# A nanobody against a putative quinol monooxygenase from Acholeplasma

The nanobody covered a surface of this putative quinol monooxygenase made of helices, strands and adjoining loop residues, with hydrophobic side chains lying among polar and charged ones. All structures were computed, and every change in binding reflects how a structure prediction model rated the variant's interface, with nothing measured.

Target sequence: MNKFSLFGKFTVQEGKRDSMVEILLEAASSMKNLLECEIYLVNTSKDEPNTVYVYEVWSNENAHQESLTLE

Starting nanobody: QVQLQESGGGLVQAGGSLRLSCATSTHDINSYTMAWFRQAPGKEREFVAVLIIGGLSTDYANSVKNRFTISRDNAKNTVYLQMNSLKPEDTAVYYCAAVRRVRIRLTPSEFVNWGQGTQVTVSS

In silico complex, binder last:
């Protein structure tokens, strides 16, 4: 019953946030094929124009760790 | 599997500078998150600097901010660590690390490929 969750904050070069979001959304799309990746969210806010937040929930830490070797 | 080779370490006096290089076997360094870690004697390997995929975001350990700069040369597929205003507490083996994903945690377990390390010694 212990889920493995990660919350991250990225400070992005001025003017490059949309490019970072595109990279992260492609990663999120790849994670949809993994049953163990239960949540992968990319968030931005108008009030923080150079920041991107990512929230991940995995069924367990080992599943997350194994995903690091995927192409 | 990307292969990593560090170079540029050595002995330097406090206040001095060094530039470390991490040569990679890839022809597309933009597809990797690249980081530097270091390990002082008797301590765990610790985060120093990261260059997120595409060069869009960098981050640094608080102890090295404004003194160290991570950068890359896409034509040479090489990552650098410019170390200025060196202090004796910067003495460590410096490791280059790589992973194909944007990383949320900056711990050694989050990186797949590692170099063998280069020694940096800062004398007082």
């Amino acid at each position: 019953m212990n889920k493995f969750s990660l919350f991250g904050k990225f400070t992005v070069q001025e003017g490059k946030r949309d490019s970072m979001v595109e990279i992260l959304l492609e990663a999120a799309s790849s994670m949809k094929n993994l049953l163990e990746c239960e949540i992968y969210l990319v968030n931005t806010s108008k009030d923080e124009p150079n920041t991107v937040y990512v929230y991940e929930v995995w069924s367990n830490e080992n599943a997350h760790q194994e995903s690091l070797t995927l192409e | 599997q990307v292969q990593l080779q560090e170079s540029g370490g050595g002995l330097v006096q406090a206040g001095g500078s060094l530039r470390l290089s991490c040569a990679t076997s890839t022809h597309d360094i933009n597809s990797y998150t690249m980081a530097w870690f270091r390990q002082a004697p008797g301590k765990e390997r610790e985060f120093v600097a990261v260059l997120i995929i595409g060069g869009l975001s960098t981050d640094y350990a608080n102890s090295v901010k404004n003194r160290f700069t991570i950068s890359r040369d896409n034509a040479k597929n090489t990552v650098y660590l410019q170390m200025n205003s060196l202090k004796p507490e910067d003495t460590a083996v410096y490791y280059c690390a790589a992973v194909r994903r944007v990383r949320i945690r900056l711990t050694p377990s989050e990186f797949v490929n590692w170099g063998q390390g280069t020694q940096v010694t800062v004398s007082s």

Residues are numbered sequentially along each chain, without an antibody numbering scheme. In the starting model, the binder's CDR2 loop lay against target F10, T11, Q13, K16, S19 and M20. Its CDR3 loop reached across the target's strands to the helix running from E61 to T69. Each variant was made from the baseline, meaning the best design up to that point.

## 1. R103→P and R105→L

Together, the CDR3 mutations R103→P and R105→L were predicted to be helpful. Binder R103 had hydrogen-bonded to target H64 and packed against L68, whereas proline only grazed target F10. At binder position 105, leucine kept the contact with target L6 but gave up F4 and the salt bridge to E61.

Elsewhere, binder V102 gained target M20, while binder I52 and R101 lost target F10 and M31, respectively. Proline may have stiffened the loop, and leucine plausibly suited its hydrophobic neighbor, but neither effect was isolated. This variant became the baseline.

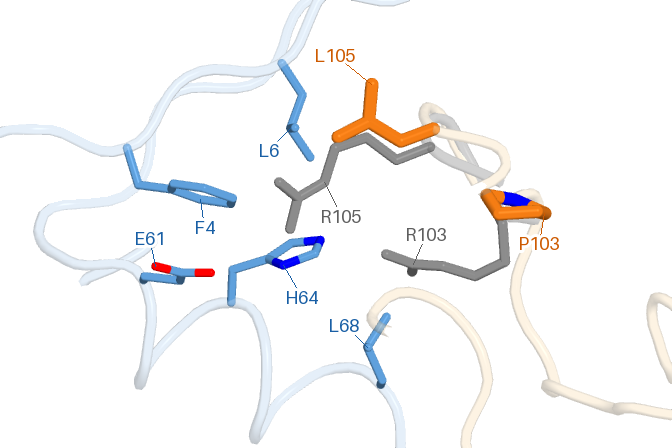
R105→L and R103→P near target F4, L6, E61, H64 and L68, with old side chains in gray, new ones in orange and target residues in blue. Dashes in these pictures mark polar contacts in a single prediction; some don't hold up in repeat predictions, and the text doesn't count them.

## 2. G55→P and S109→N

G55→P in CDR2 with S109→N in CDR3 was expected to hurt, so the baseline stayed. Glycine had brushed target Q13, and proline brushed Q13 and K16. Asparagine kept serine's backbone hydrogen bond to target Q65. Binder E110 gained a hydrogen bond to target H64, and binder I104 lost target G8. These shifts explained little, though CDR2 may have needed glycine's backbone freedom.

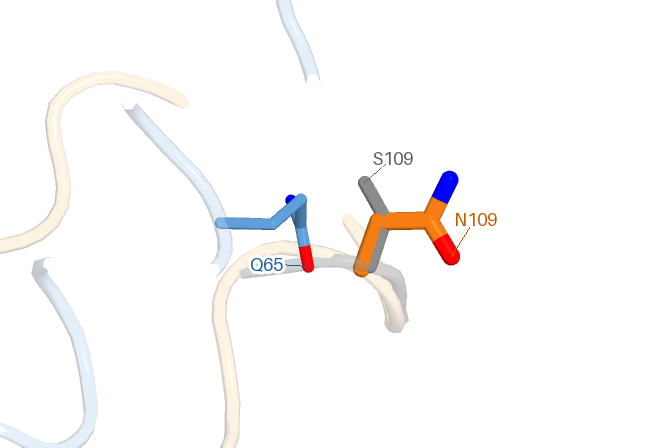
S109→N beside target Q65.

## 3. I52→R and G54→N

The CDR2 pair I52→R and G54→N was expected to help and was carried forward. Isoleucine had touched target M20, while arginine lay against F10 as well, a reminder that its long aliphatic stem can pack on hydrophobic groups. Asparagine just reached target I23, where glycine had made no lasting contact. Binder E110 gained a hydrogen bond to target H64, and binder I104 lost F10 of the target. Arginine's reach was a plausible contributor, but the mutations were not tested separately.

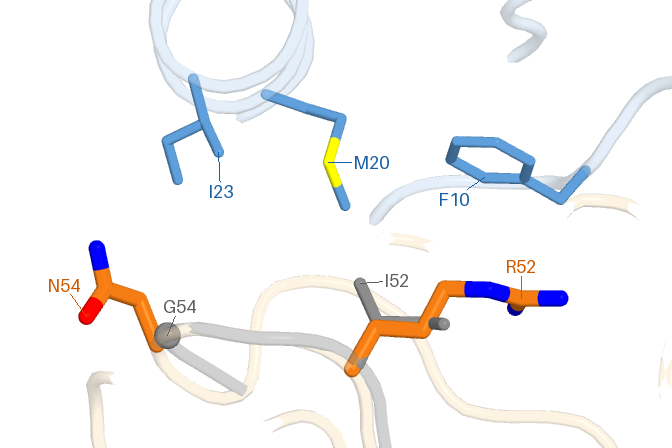
I52→R and G54→N with target F10, M20 and I23.

## 4. N54→D, S57→L and S109→G

Combining N54→D, S57→L and S109→G was predicted to be very harmful. Binder S57 had hydrogen-bonded to the backbone of target T11. Leucine, which has no hydroxyl, rested on target V12 and M20 instead, and binder L56 lost its backbone pairing with target Q13. Aspartate still skimmed target I23, and glycine kept the backbone bond to target Q65.

Binder R101 traded its bonds to the backbone of target S67 and L70 for a salt bridge with target E56 and another bond to S67, and binder R100 gained target E71. The new contacts apparently could not replace the bonds to the target's backbone.

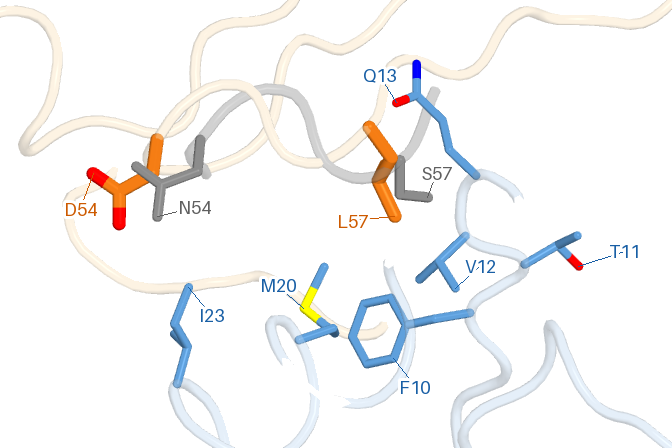
S57→L and N54→D among target F10, T11, V12, Q13, M20 and I23.

## 5. I104→F, L105→H and E110→D

In CDR3, I104→F, L105→H and E110→D were expected to hurt badly. Isoleucine had sat on target G8, V54 and E56. Phenylalanine added target L6, F7 and F10 but left E56. Histidine stayed on target L6, and the shorter aspartate lost glutamate's hydrogen bond to target H64. Binder R52 lost target M20, while binder R101 gained target L68. The ring may have fitted the strands poorly despite touching more of them, though the other mutations could also have been responsible.

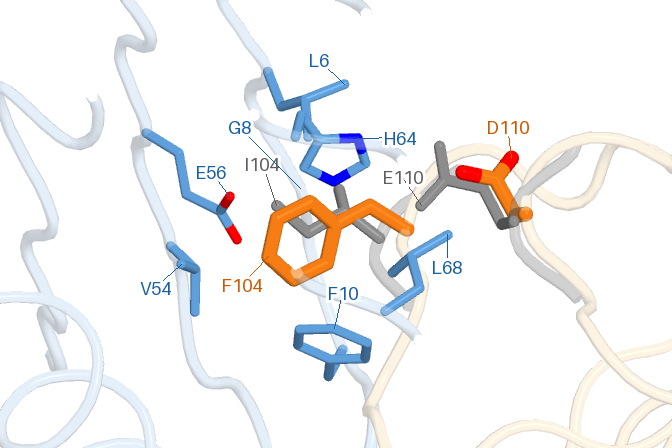
I104→F and E110→D with target L6, G8, F10, V54, E56, H64 and L68.

## 6. D28→T, N30→S and L106→N

D28→T and N30→S in CDR1, with L106→N in CDR3, were predicted to be helpful and entered the baseline. None of these positions touched the target consistently, before or after. Binder R101 gained packing against target L68, while binder S109 and E110 lost their hydrogen bonds to target Q65 and H64. The contacts did not explain the gain, which may have come indirectly through loop shape.

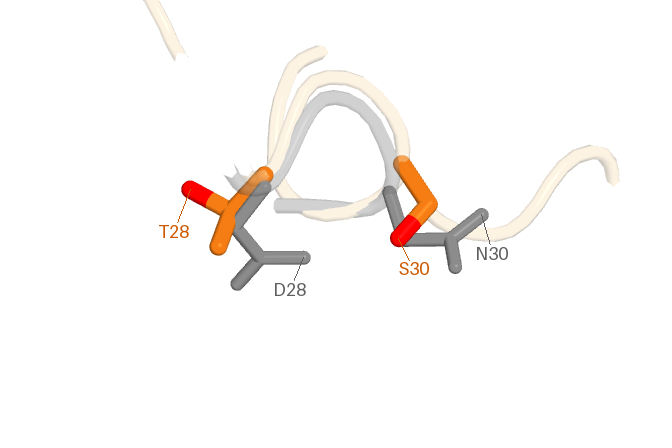
D28→T and N30→S, with no target residue near enough to draw.

## 7. L56→H, R101→T and V112→Y

The variant carrying L56→H, R101→T and V112→Y was predicted to be very harmful, and it could not be placed reliably on the target. In the baseline, binder L56 paired backbones with target Q13 and lay against K16, S19 and M20. Binder R101 bonded to the backbone of target S67 and L70, and binder V112 covered target L68 and T69. Histidine's polarity, threonine's short reach or tyrosine's bulk could each have disturbed these contacts.

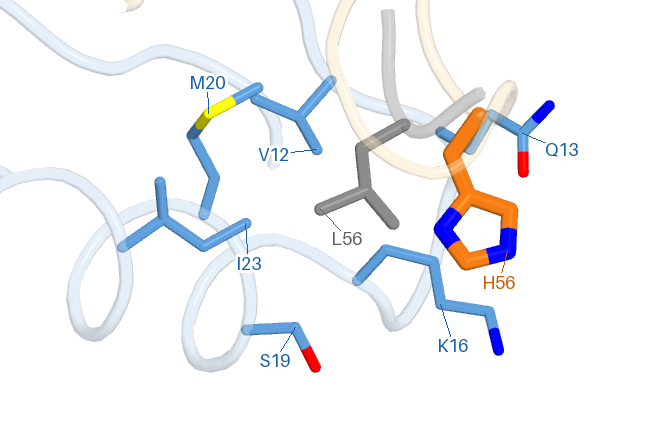
L56→H laid onto the baseline pose, near target V12, Q13, K16, S19, M20 and I23.

## 8. G55→F and S109→K

G55→F with S109→K was expected to hurt considerably. Phenylalanine kept glycine's backbone hydrogen bond to target Q13. Where serine had only skimmed the helix, lysine formed a salt bridge with target E61 and a backbone bond to Q65. Binder R101 added a bond to target S67, and binder I104 reached target F7. The contacts looked richer and so left the result unexplained, although strain from replacing glycine was one possibility.

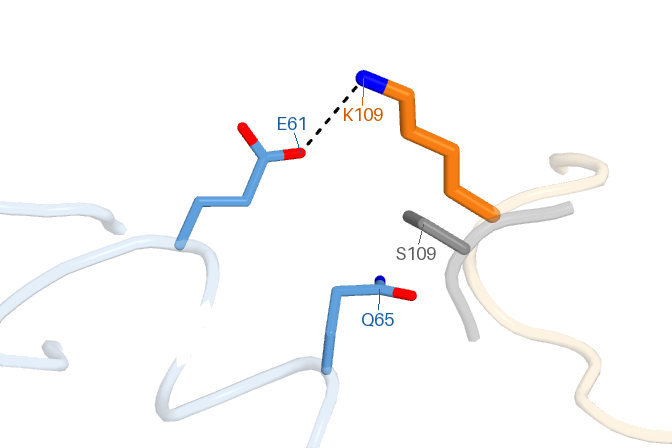
S109→K with target E61 and Q65.

## 9. S57→A and L105→F

Pairing S57→A with L105→F was predicted to be strongly harmful. Alanine touched target V12 but could not make serine's bond to the T11 backbone. Phenylalanine lay on target L6 as leucine had, yet neighboring binder I104 lost target V54 and E56. Binder S109 regained its backbone bond to target Q65. The missing hydroxyl, a displaced I104 or both may have caused the decline.

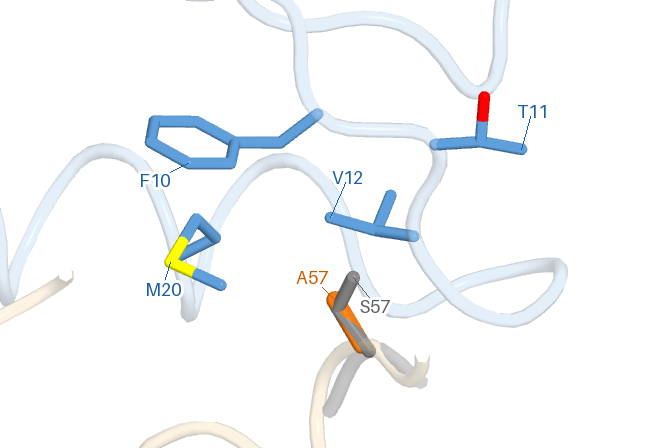
S57→A beside target F10, T11, V12 and M20.

## 10. L56→Y, R101→V and S109→L

L56→Y, R101→V and S109→L were expected to hurt severely, and no dependable model of the complex emerged. Valine's side chain could not reproduce arginine's hydrogen bonds to the target backbone, and tyrosine may have been too large for leucine's place against target K16, S19 and M20. Binder S109 had made only glancing contacts. As in variant 7, binder positions 56 and 101 changed together, so their effects remained entangled.

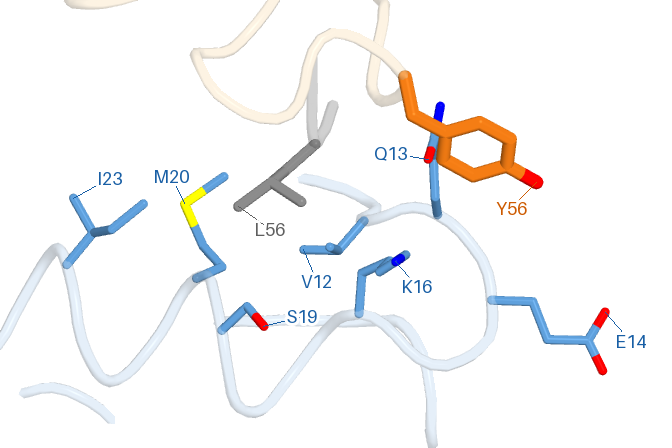
L56→Y laid onto the baseline pose, with target residues including Q13, K16, S19 and M20.

## 11. I104→G, S109→R and F111→R

The CDR3 mutations I104→G, S109→R and F111→R were predicted to be highly harmful, leaving the binder's position uncertain. Glycine removed the side chain that had covered target G8, V54 and E56. Binder S109 and F111 had both lightly touched target Q65 and L68, and long, charged arginines may have been hard to accommodate beside that helix.

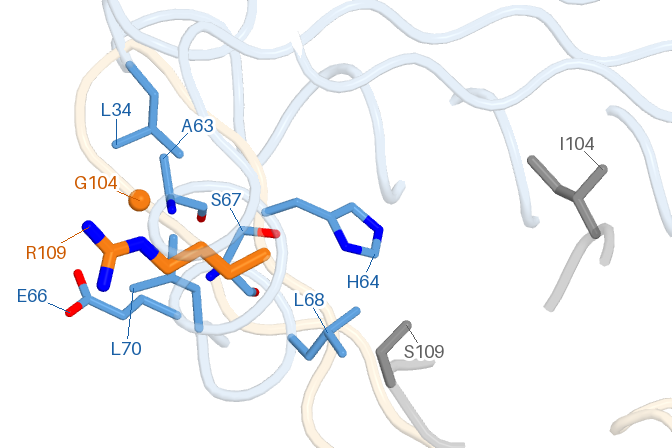
I104→G and S109→R laid onto the baseline pose, with target L34, A63, H64, E66, S67, L68 and L70.

## 12. G55→L and S57→N

Within CDR2, G55→L and S57→N were expected to hurt greatly. Leucine lost glycine's backbone hydrogen bond to target Q13, while asparagine preserved serine's bond to the backbone of target T11. Binder R52 lost target M20, and binder I104 gained target F7. Keeping the T11 bond was therefore not enough, perhaps because this stretch of the loop needed small residues.

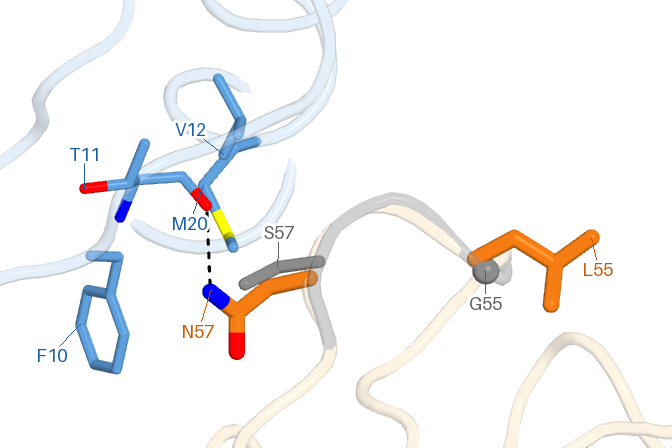
S57→N and G55→L with target F10, T11, V12 and M20.

## 13. N54→W and V102→I

N54→W in CDR2 plus V102→I in CDR3 was predicted to be very harmful. Tryptophan settled on target I23, which asparagine had hardly reached. Isoleucine kept valine's contacts with target F10, M20 and L24 and also met I23. Binder R52 lost target M20, and binder I104 shifted from target E56 toward F7 and F10. The larger side chains may have crowded the same hydrophobic patch and displaced their neighbors.

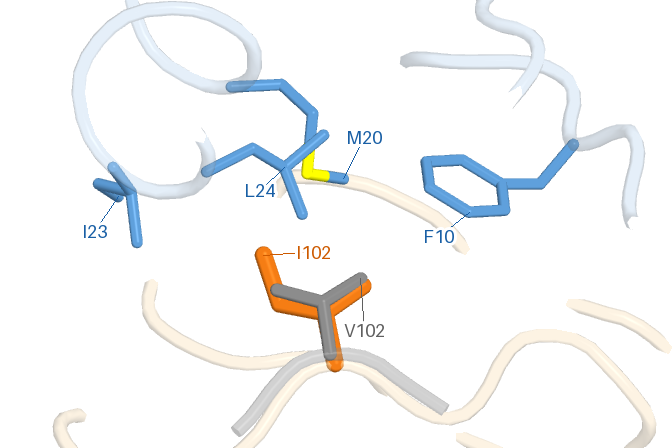
V102→I among target F10, M20, I23 and L24.

## 14. L105→H and S109→Y

With L105→H and S109→Y, the change was expected to hurt sharply, and the modelled complex was too uncertain to show new contacts. Histidine was a more polar partner for target L6 than leucine, and tyrosine put a large ring where serine had just cleared the target helix. Either could have mattered, although histidine at this position had still allowed a defined complex in variant 5.

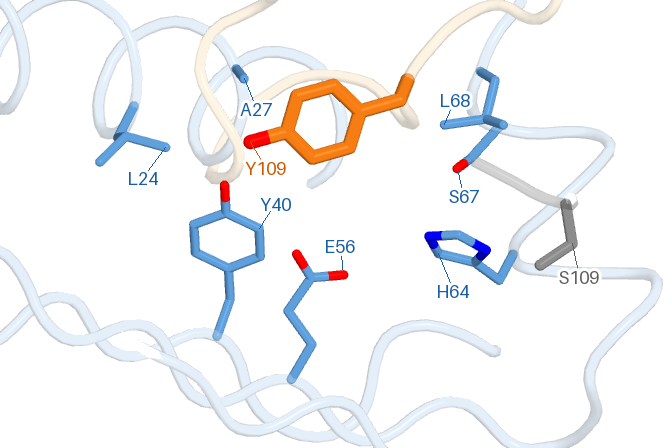
S109→Y laid onto the baseline pose, with target L24, A27, Y40, E56, H64, S67 and L68.

## 15. R52→I and L105→R

R52→I and L105→R, both returns to starting residues, were predicted to be harmful. Isoleucine kept target M20 but lost F10. Arginine stayed on target L6 without recovering its original salt bridge to E61. Binder R101 gained a bond to target S67, and binder I104 gained target F7 and F10. The result agreed with variants 1 and 3 but did not show which reversal mattered more.

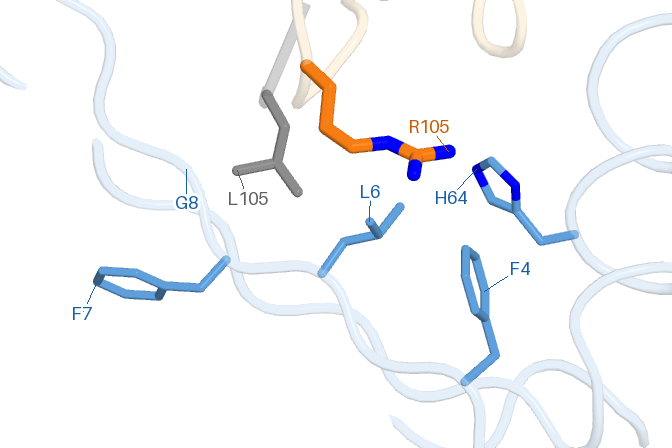
L105→R near target F4, L6, F7, G8 and H64.

## 16. R52→Y and I104→N

Introducing R52→Y and I104→N was expected to hurt heavily, and it gave no trustworthy binding arrangement. Asparagine put a polar amide where isoleucine had covered target G8, V54 and E56, and burying such a group is usually costly without hydrogen-bond partners. Tyrosine's rigid ring may also have been unable to follow arginine's path over target F10 and M20.

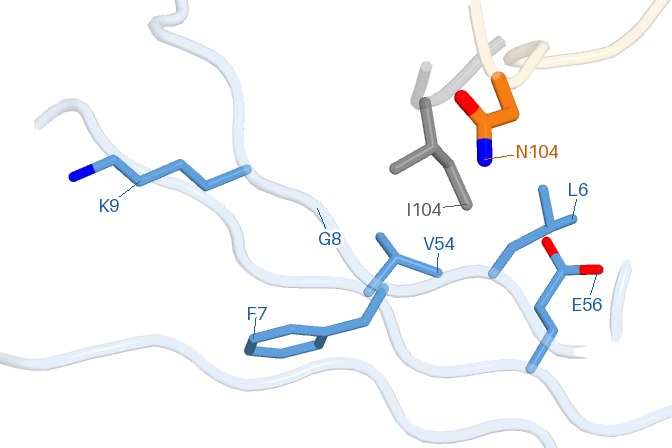
I104→N laid onto the baseline pose, with target L6, F7, G8, K9, V54 and E56.

## 17. L56→I and S109→G

L56→I alongside S109→G was predicted to be very harmful. Isoleucine retained the backbone pairing with target Q13 and the contact with M20 but lost K16 and S19, possibly because it branches closer to the backbone than leucine. Glycine, like serine, made only faint contact with the target helix. Binder R52 lost target M20, while binder I104 gained target F7 and F10. Poorer packing, a looser CDR3 or both could have been the cause.

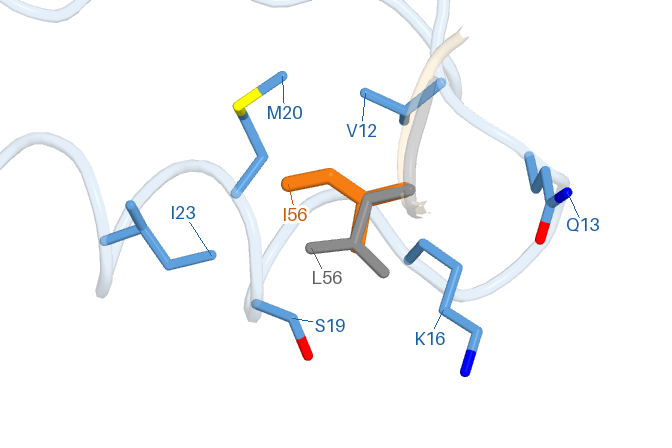
L56→I with target V12, Q13, K16, S19, M20 and I23.

## The best design and what the target favored

Variant 6 was the best overall, carrying D28→T, N30→S, I52→R, G54→N, R103→P, R105→L and L106→N. Together these were expected to help greatly relative to the start, and the interface was modelled with confidence.

Final nanobody: QVQLQESGGGLVQAGGSLRLSCATSTHTISSYTMAWFRQAPGKEREFVAVLRINGLSTDYANSVKNRFTISRDNAKNTVYLQMNSLKPEDTAVYYCAAVRRVPILNTPSEFVNWGQGTQVTVSS

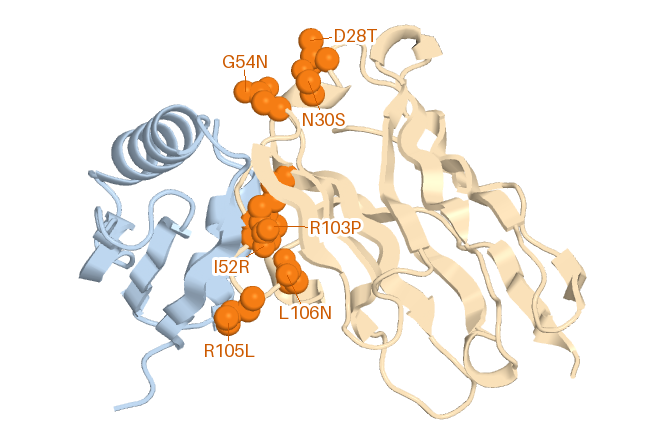
The final complex, with the target in pale blue, the binder in pale orange and side chains that differ from the start as orange spheres.

Because every variant combined mutations, the preferences at single positions are inferences. In CDR2, the predictions favored flexible G55 and leucine at 56, both bonding through their backbones to target Q13, and the small hydroxyl side chain of S57 against the backbone of target T11. Binder L56 also covered target K16, S19 and M20, the long side chain of binder R52 spanned target F10 and M20, and binder I53 met target I23.

In CDR3, they favored moderately sized aliphatic side chains: V102 on target F10, M20 and L24, I104 on target G8, V54 and E56, L105 on target L6, and V112 on target L68 and T69. Binder V99 also met target L68, and binder R101 supplied a long hydrogen-bond donor for the backbone of target S67 and L70.

The predictions disfavored variants that put aromatic or polar residues at binder positions 56, 104 or 105, shortened R101, or replaced G55, S57 or S109, even when new contacts appeared. They favored a binder that preserved its hydrogen bonds to the target's backbone and covered the hydrophobic surface without extra bulk.